# Design review: a minibinder for a Streptomyces RidA family protein

Target, a RidA family protein from Streptomyces: MRVGPFLFTSGQGPLDPVTGEMPADFGAQVRQVLANVEAVVAAVGGDRTSITRCTCYLADPSHFPQFNAVYREFFADCTPLPARTTVVARPVREGVLVEMDAVAALG

Starting binder: SEEERIEAFLEYVADEMEDVNEERREIFAKAKNKEEFEEAKEEVKALAEELADELYDEFEEILGEEYPDMTVDIELLFFPNGGFAVVITLS

The predicted pose of the binder on its target:
């Protein structure tokens, strides 16, 4: 009997993994974070529909409406949507406005 | 049951990942320049490797002792940005 694979990511920030650059715009940061999470999932053979849970860390709670809009757009074709926890937390580095970790089930 | 023990192990993994993620954030928050950032990456790598050892030990306690034919595969992925991921397969 085989169960899994299950993927648990560390927190993913908004840096472009190829260029090392980070967008200053919050919405662009959210898109980059989601892309980075998706890339990790893809590296193990999954896709965004494999994601079962996200924990999202926002530096500024006033950003939640825009975060939510971009997040829901990203997962718009996924049913069910991942379980989500959103926490106001100080990010790891200056300029980082959002971070996300994820759990995915591939089996 | 086997299913209940599998769920317990995966919950343990999720809980430990949460703790490791908090520690990782703290480590990177101290890094003030490129050299310290590279050192932080190495520290986080060691933390992830220690986590994998702990997960193997906990697998034995939760599942392996009761189900001696069951095995776990734990793979670590490391990314240039200093992040990592844990991949778990039970067989």
């Amino acid at each position: 009997m085989r169960v899994g694979p299950f993927l648990f990511t560390s927190g993913q920030g908004p840096l472009d993994p190829v260029t090392g650059e980070m967008p200053a715009d919050f919405g662009a940061q959210v898109r980059q974070v989601l892309a980075n999470v998706e890339a990790v999932v893809a590296a193990v053979g999954g896709d965004r529909t494999s994601i079962t849970r996200c924990t999202c860390y926002l530096a500024d709670p006033s950003h939640f409406p825009q975060f939510n809009a971009v997040y829901r757009e990203f997962f718009a074709d996924c049913t069910p949507l991942p379980a989500r926890t959103t926490v106001v937390a100080r990010p790891v580095r200056e300029g980082v406005l959002v971070e996300m970790d994820a759990v995915a089930a591939l089996g | 049951s086997e299913e209940e023990r599998i769920e317990a192990f995966l919950e343990y993994v999720a809980d430990e990942m949460e703790d490791v993620n908090e520690e990782r954030r703290e480590i990177f928050a101290k890094a003030k320049n490129k050299e310290e950032f590279e050192e932080a990456k190495e520290e986080v790598k060691a933390l992830a490797e220690e986590l994998a050892d702990e997960l193997y030990d906990e697998f034995e306690e939760i599942l392996g002792e009761e189900y001696p034919d069951m095995t776990v595969d734990i793979e670590l992925l490391f990314f240039p940005n200093g992040g990592f991921a844990v991949v778990i397969t039970l067989s």

All structures, gains, losses and ties described here are computational estimates, not measurements.

## Trial 1: A29S and L90F

Binder A29, in helix 1, grazes target V92, while L90, in strand 2, pairs its backbone with target V3. Per the model, binding moves neither up nor down, so the starting design remains the incumbent. F90 keeps the pairing and nestles against target V3 and F6, without evident benefit in this combination.

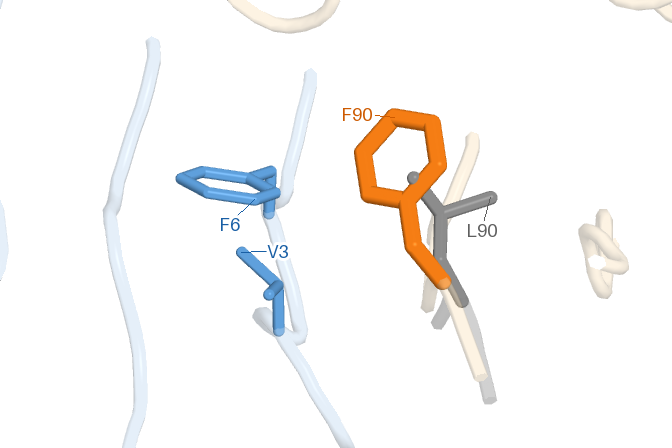
L90F beside target V3 and F6, with the old side chain gray, the new one orange and target residues blue. These views use one predicted model apiece and draw its polar contacts as dashes; the discussion ignores those that don't recur across predictions.

## Trial 2: L10Q and F79K

Binder L10, in helix 1, rests on target F6, and loop residue F79 on target V40. By the model's reckoning, this variant binds more weakly than the incumbent. Both contacts persist, but polar side chains probably suit these hydrophobic partners less well.

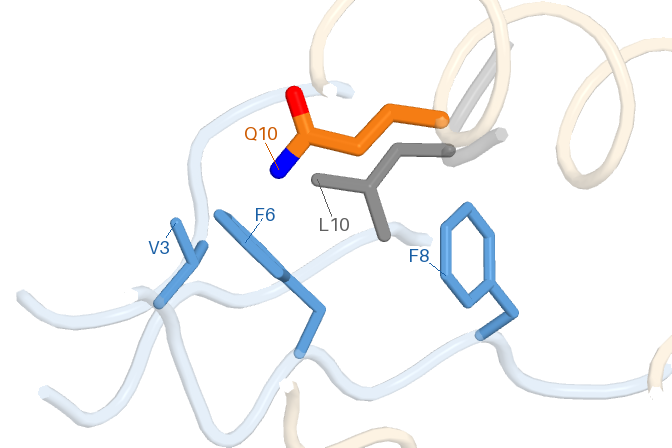
L10Q with target V3, F6 and F8.

## Trial 3: L77T, N81D and S91R

Binder L77 (strand 1) lightly contacts target V44, N81 (loop) target Q12, and terminal S91 target M1 and R2. The predicted result is a neutral change. T77 and D81 lose contact while R91 settles against target M1, suggesting that the original contacts contribute little.

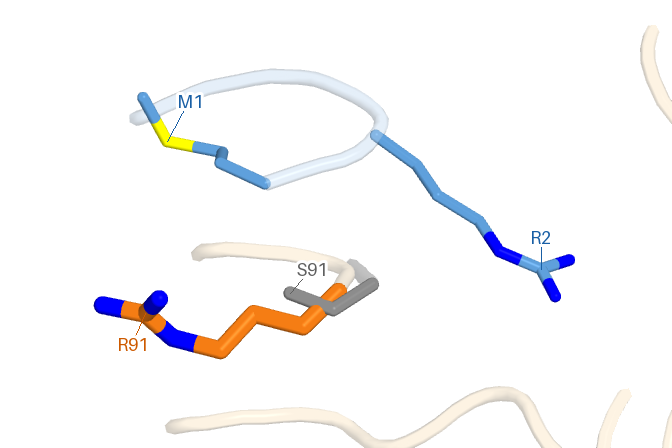
S91R with target M1 and R2.

## Trial 4: F79P and L90F

Binder F79 covers target V40, and L90 bonds through its backbone to target V3. The pair appears to improve predicted binding, and this variant becomes the incumbent. P79 retains its contact, while F90 lies against target V3 and F6 and adds a backbone bond to target R2, which binder E2 and M70 also engage. Proline may stiffen the loop as phenylalanine fills out the hydrophobic contact. Since L90F gives no gain alongside A29S, it may not suffice alone.

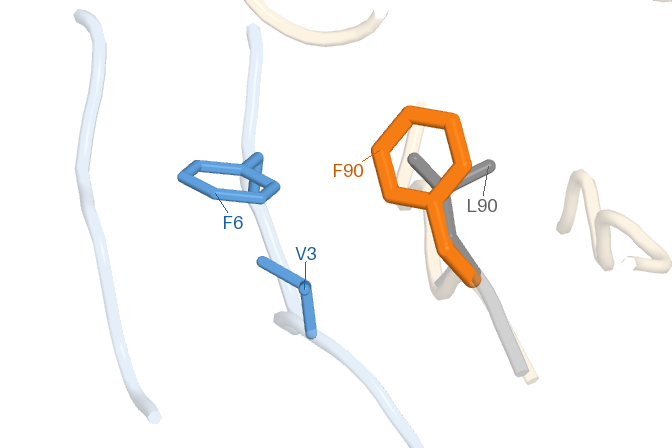
L90F with target V3 and F6.

## Trial 5: N81G and S91N

Binder N81 now hydrogen-bonds to the backbone of target L15 and leans on target P17, while S91 skims target M1 and R2. Computed affinity is neither gained nor lost. G81 gives up the loop's bond and N91 gains a backbone hydrogen bond to target R2, changes that may be minor or may cancel.

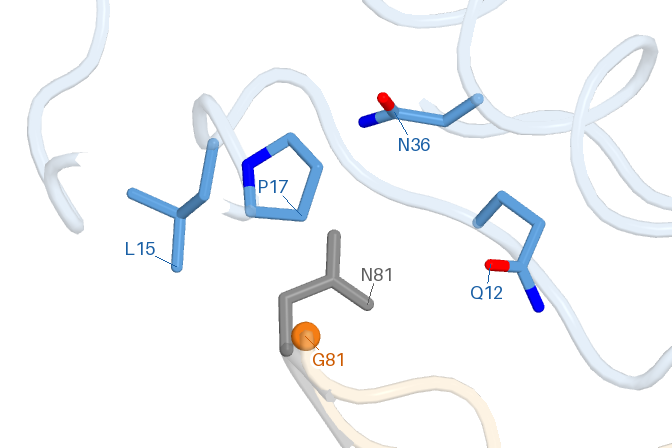
N81G with target Q12, L15, P17 and N36.

## Trial 6: R24E, L77Y and F90W

Binder R24, in helix 1, contacts target G11 and forms a salt bridge with target E99. L77 grazes target V44, and F90 covers target V3 and F6. Modelled binding moves downward relative to the incumbent. E24 hydrogen-bonds to target S10 and G11, Y77 reaches target V40 and A43, and W90 loses the backbone bond to target R2. Reversing the charge near target E99 is a plausible cause, though it is not isolated.

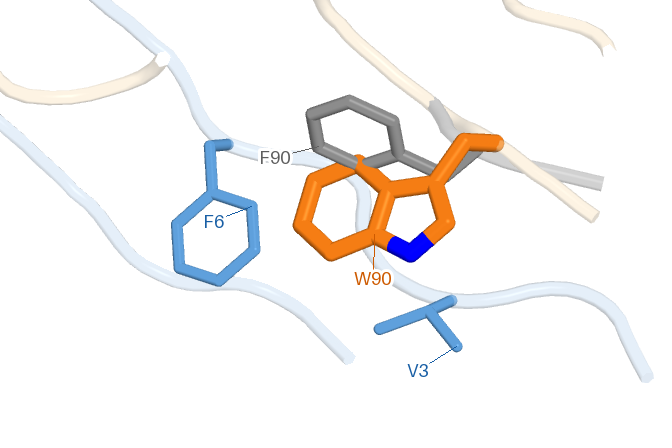
F90W with target V3 and F6.

## Trial 7: E2Y and M70S

Binder E2 (helix 1) and M70 (loop) both contact target R2, the former with a salt bridge. The model rates this variant about as good a binder as the incumbent. Y2 shifts to target M1 and S70 disengages, so the salt bridge looks dispensable.

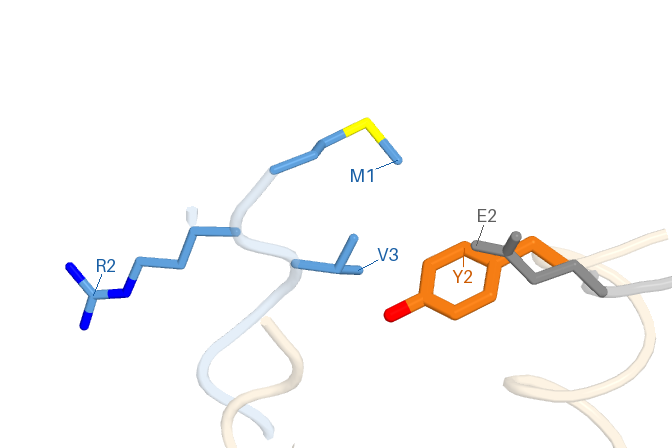
E2Y with target M1, R2 and V3.

## Trial 8: R25L, V86M and F90M

Binder R25, in helix 1, lies along target Y57 and V92 and pairs its charge with target E99. V86, in strand 2, shares a backbone bond with target F8, and F90 covers target V3 and F6. The prediction is a setback. M86 keeps its bond, but L25 loses target E99 and M90 loses target R2 and F6. Either the missing charge or the missing ring could be responsible.

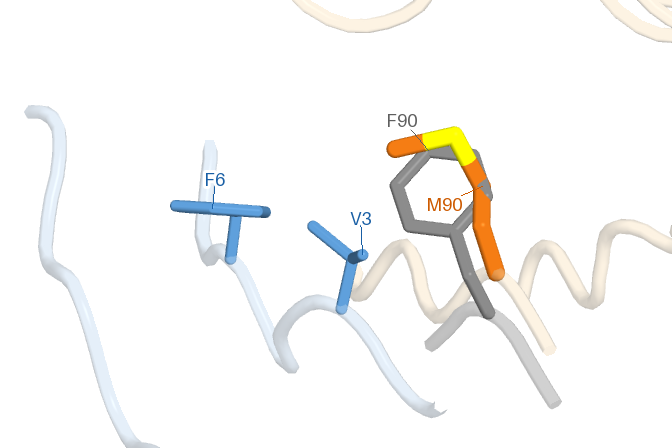
F90M with target V3 and F6.

## Trial 9: R25T and V86E

Binder R25 engages target Y57, V92 and E99, while V86 pairs with target F8. These mutations appear to impair predicted binding severely. The model cannot place the variant reliably, so its contacts are unknown. Removing a salt bridge while putting an acid near a hydrophobic surface may explain the drop.

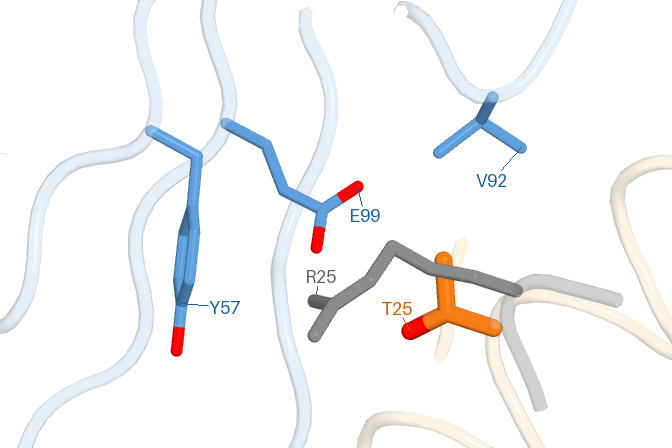
R25T laid onto the incumbent's pose, with target Y57, V92 and E99.

## Trial 10: L10E and L77V

Binder L10 sits against target F6 and F8, and L77 brushes target V44. As a result of these mutations, predicted affinity falls. V77 keeps its faint contact, but E10 holds only target F6. As in trial 2, the aromatic patch seems to prefer a nonpolar partner.

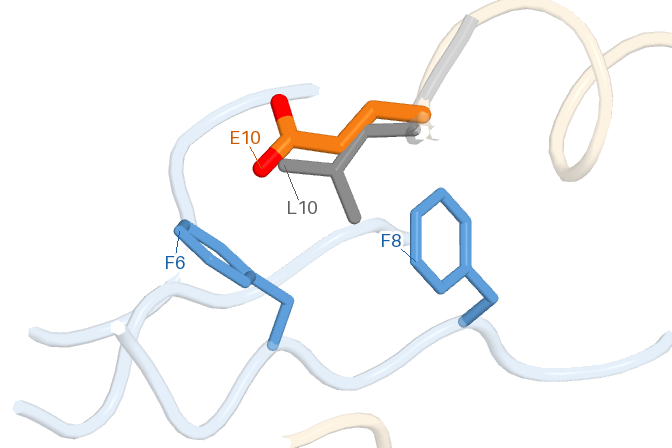
L10E with target F6 and F8.

## Trial 11: I6R, F28M and K34E

In binder helix 1, I6 skims target V3 and F28 rests on target V92. K34, in helix 2, has no lasting contact. Per the model, binding moves upward, and all three mutations enter the incumbent. R6 lies against target V3, M28 eases off target V92, and E34 forms a salt bridge with target R93. Binder N21 and R25 also gain hydrogen bonds, to target Y57 and the target R90 backbone respectively. The new charge pair is an attractive explanation, but no variant separates the three.

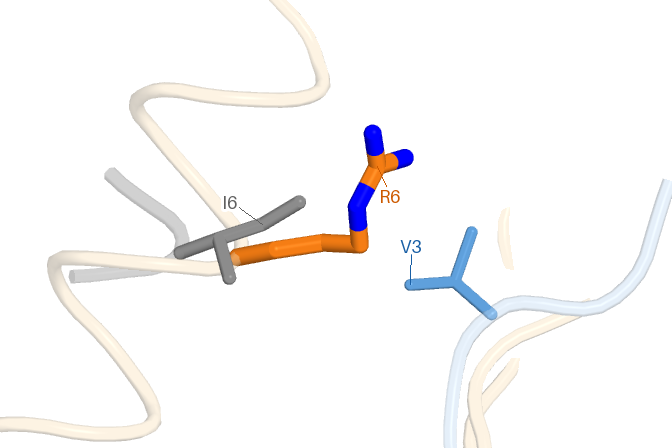
I6R with target V3.

## Trial 12: R24I and V86P

Binder R24 engages target G11 and E99, and V86 pairs with target F8. By the model's reckoning, this is a far weaker binder than the incumbent. I24 loses the salt bridge and only brushes target S10. P86 retains a backbone bond to target F8, but proline lacks an amide hydrogen and may strain the strand pairing.

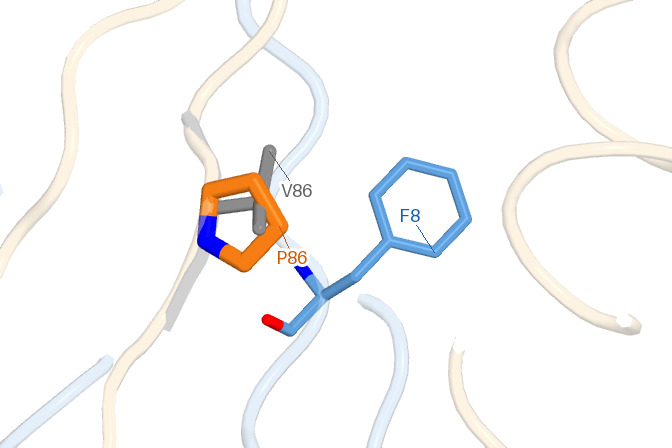
V86P with target F8.

## Trial 13: N21T, V86I and V87A

Binder N21, in helix 1, touches target S10 and hydrogen-bonds to target G11, Y57 and D101. In strand 2, V86 pairs with target F8 and V87 meets target V44. In sum, the model predicts a setback. I86 preserves the pairing, but T21 loses the hydrogen bonds and A87 makes only faint contacts. Both side chains are probably too short.

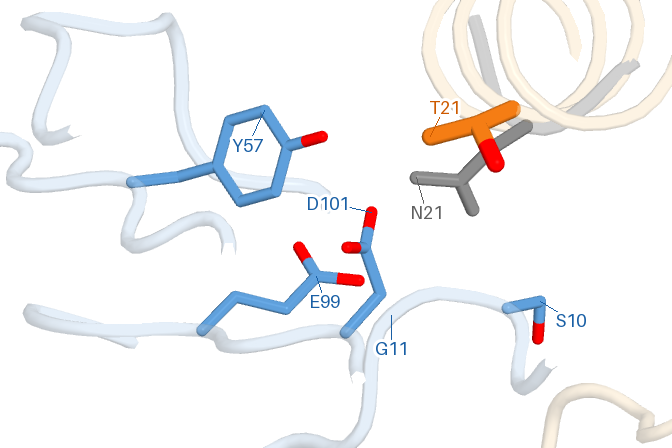
N21T with target S10, G11, Y57 and D101.

## Trial 14: M28L and A29S

Binder M28 grazes target V92, and A29 target R90 and V92. The pair appears to have little effect on computed binding. L28 sits more firmly on target V92 and S29 stays peripheral, while several hydrogen bonds elsewhere disappear, possibly offsetting any benefit.

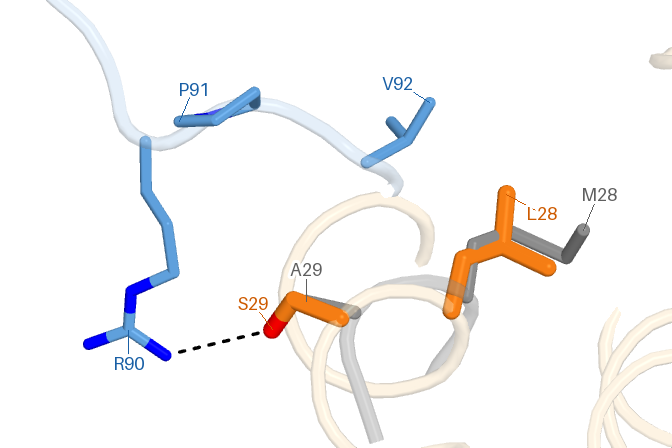
M28L and A29S with target R90, P91 and V92.

## Trial 15: E2D, P79G and F90G

Binder E2 now has no steady partner, P79 rests on target V40, and F90 covers target V3 and F6. Some predicted affinity is lost. D2 reaches target M1, but G79 disengages and G90 keeps only its backbone bond. The glycines likely sacrifice both hydrophobic contact and rigidity.

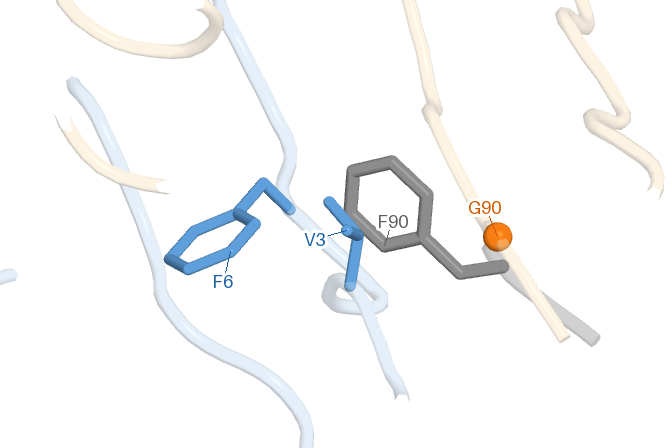
F90G with target V3 and F6.

## Trial 16: R24Y and V87W

Binder R24 contacts target G11 and E99, and V87 meets target V44. Modelled binding moves sharply downward from the incumbent. Y24 engages target S10 and G11 without the salt bridge, while W87 spreads over target P5, L7, V44 and L106. The added contacts apparently cannot offset the lost charge or possible crowding.

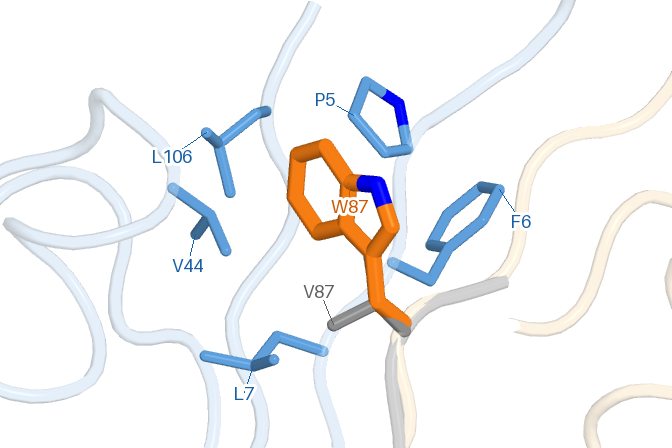
V87W with target P5, L7, V44 and L106.

## Trial 17: R24E and P80G

Binder R24 bridges to target E99, and loop residue P80 skims target P17. The model judges this variant a weaker binder than the incumbent. E24 merely grazes target G11, G80 loses contact, and binder N21 trades its bonds to target G11 and Y57 for one to target T9. Repulsion from target E99 may contribute, as may a looser loop.

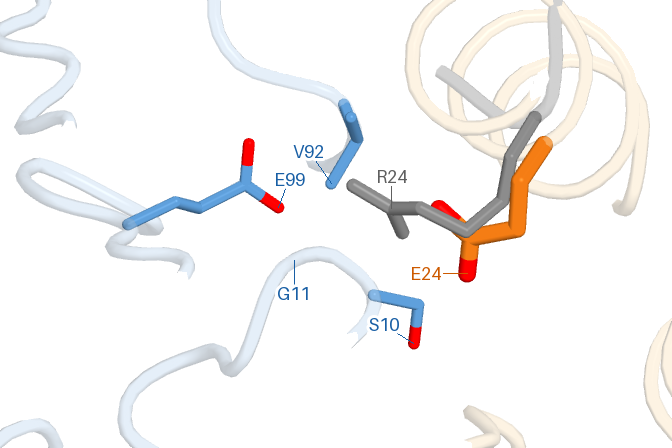
R24E with target S10, G11, V92 and E99.

## Trial 18: A14G and S91N

Binder A14, in helix 1, lightly contacts target F8 and R53, as S91 does target M1 and R2. The computed verdict is a neutral change. Both replacements make only glancing contact, suggesting that these positions matter little.

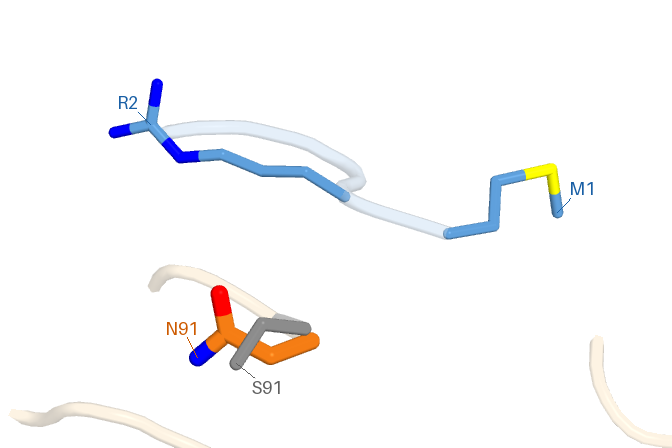
S91N with target M1 and R2.

## Final design: I6R, F28M, K34E, F79P and L90F

The best design is the trial 11 variant, which also carries the mutations from trial 4. Its interface is confidently modelled, and it is predicted to bind far better than the start.

Final binder: SEEERREAFLEYVADEMEDVNEERREIMAKAKNEEEFEEAKEEVKALAEELADELYDEFEEILGEEYPDMTVDIELLFPPNGGFAVVITFS

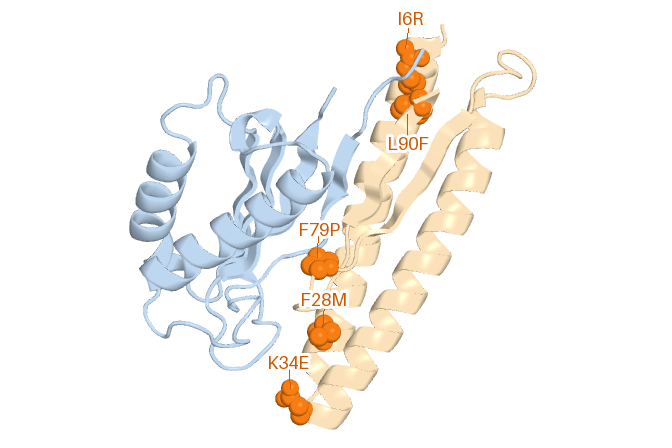
The final complex, with the target pale blue, the binder pale orange and side chains that differ from the start as orange spheres.

## What this target wants

The predictions favor a binder whose residues 84 to 90 pair their backbone with target S10, F8, F6 and V3. Nonpolar side chains flank this pairing: binder L10, V13, M17, I88 and F90 cover target V3, F6 and F8, while binder P79 and V87 meet target V40 and V44.

On the polar side, they favor asparagine at binder position 21 for target G11, Y57 and D101, arginines at 24 and 25 for target E99, and possibly an acid at 34 for target R93. Binder positions 2, 14, 29, 70, 81 and 91 look tolerant.

They disfavor replacing N21, R24 or R25 in the binder, polar residues at 10, proline or an acid at 86, tryptophan at 87, and glycines at 79 and 90. Because every trial combines mutations, these preferences for individual positions remain inferences.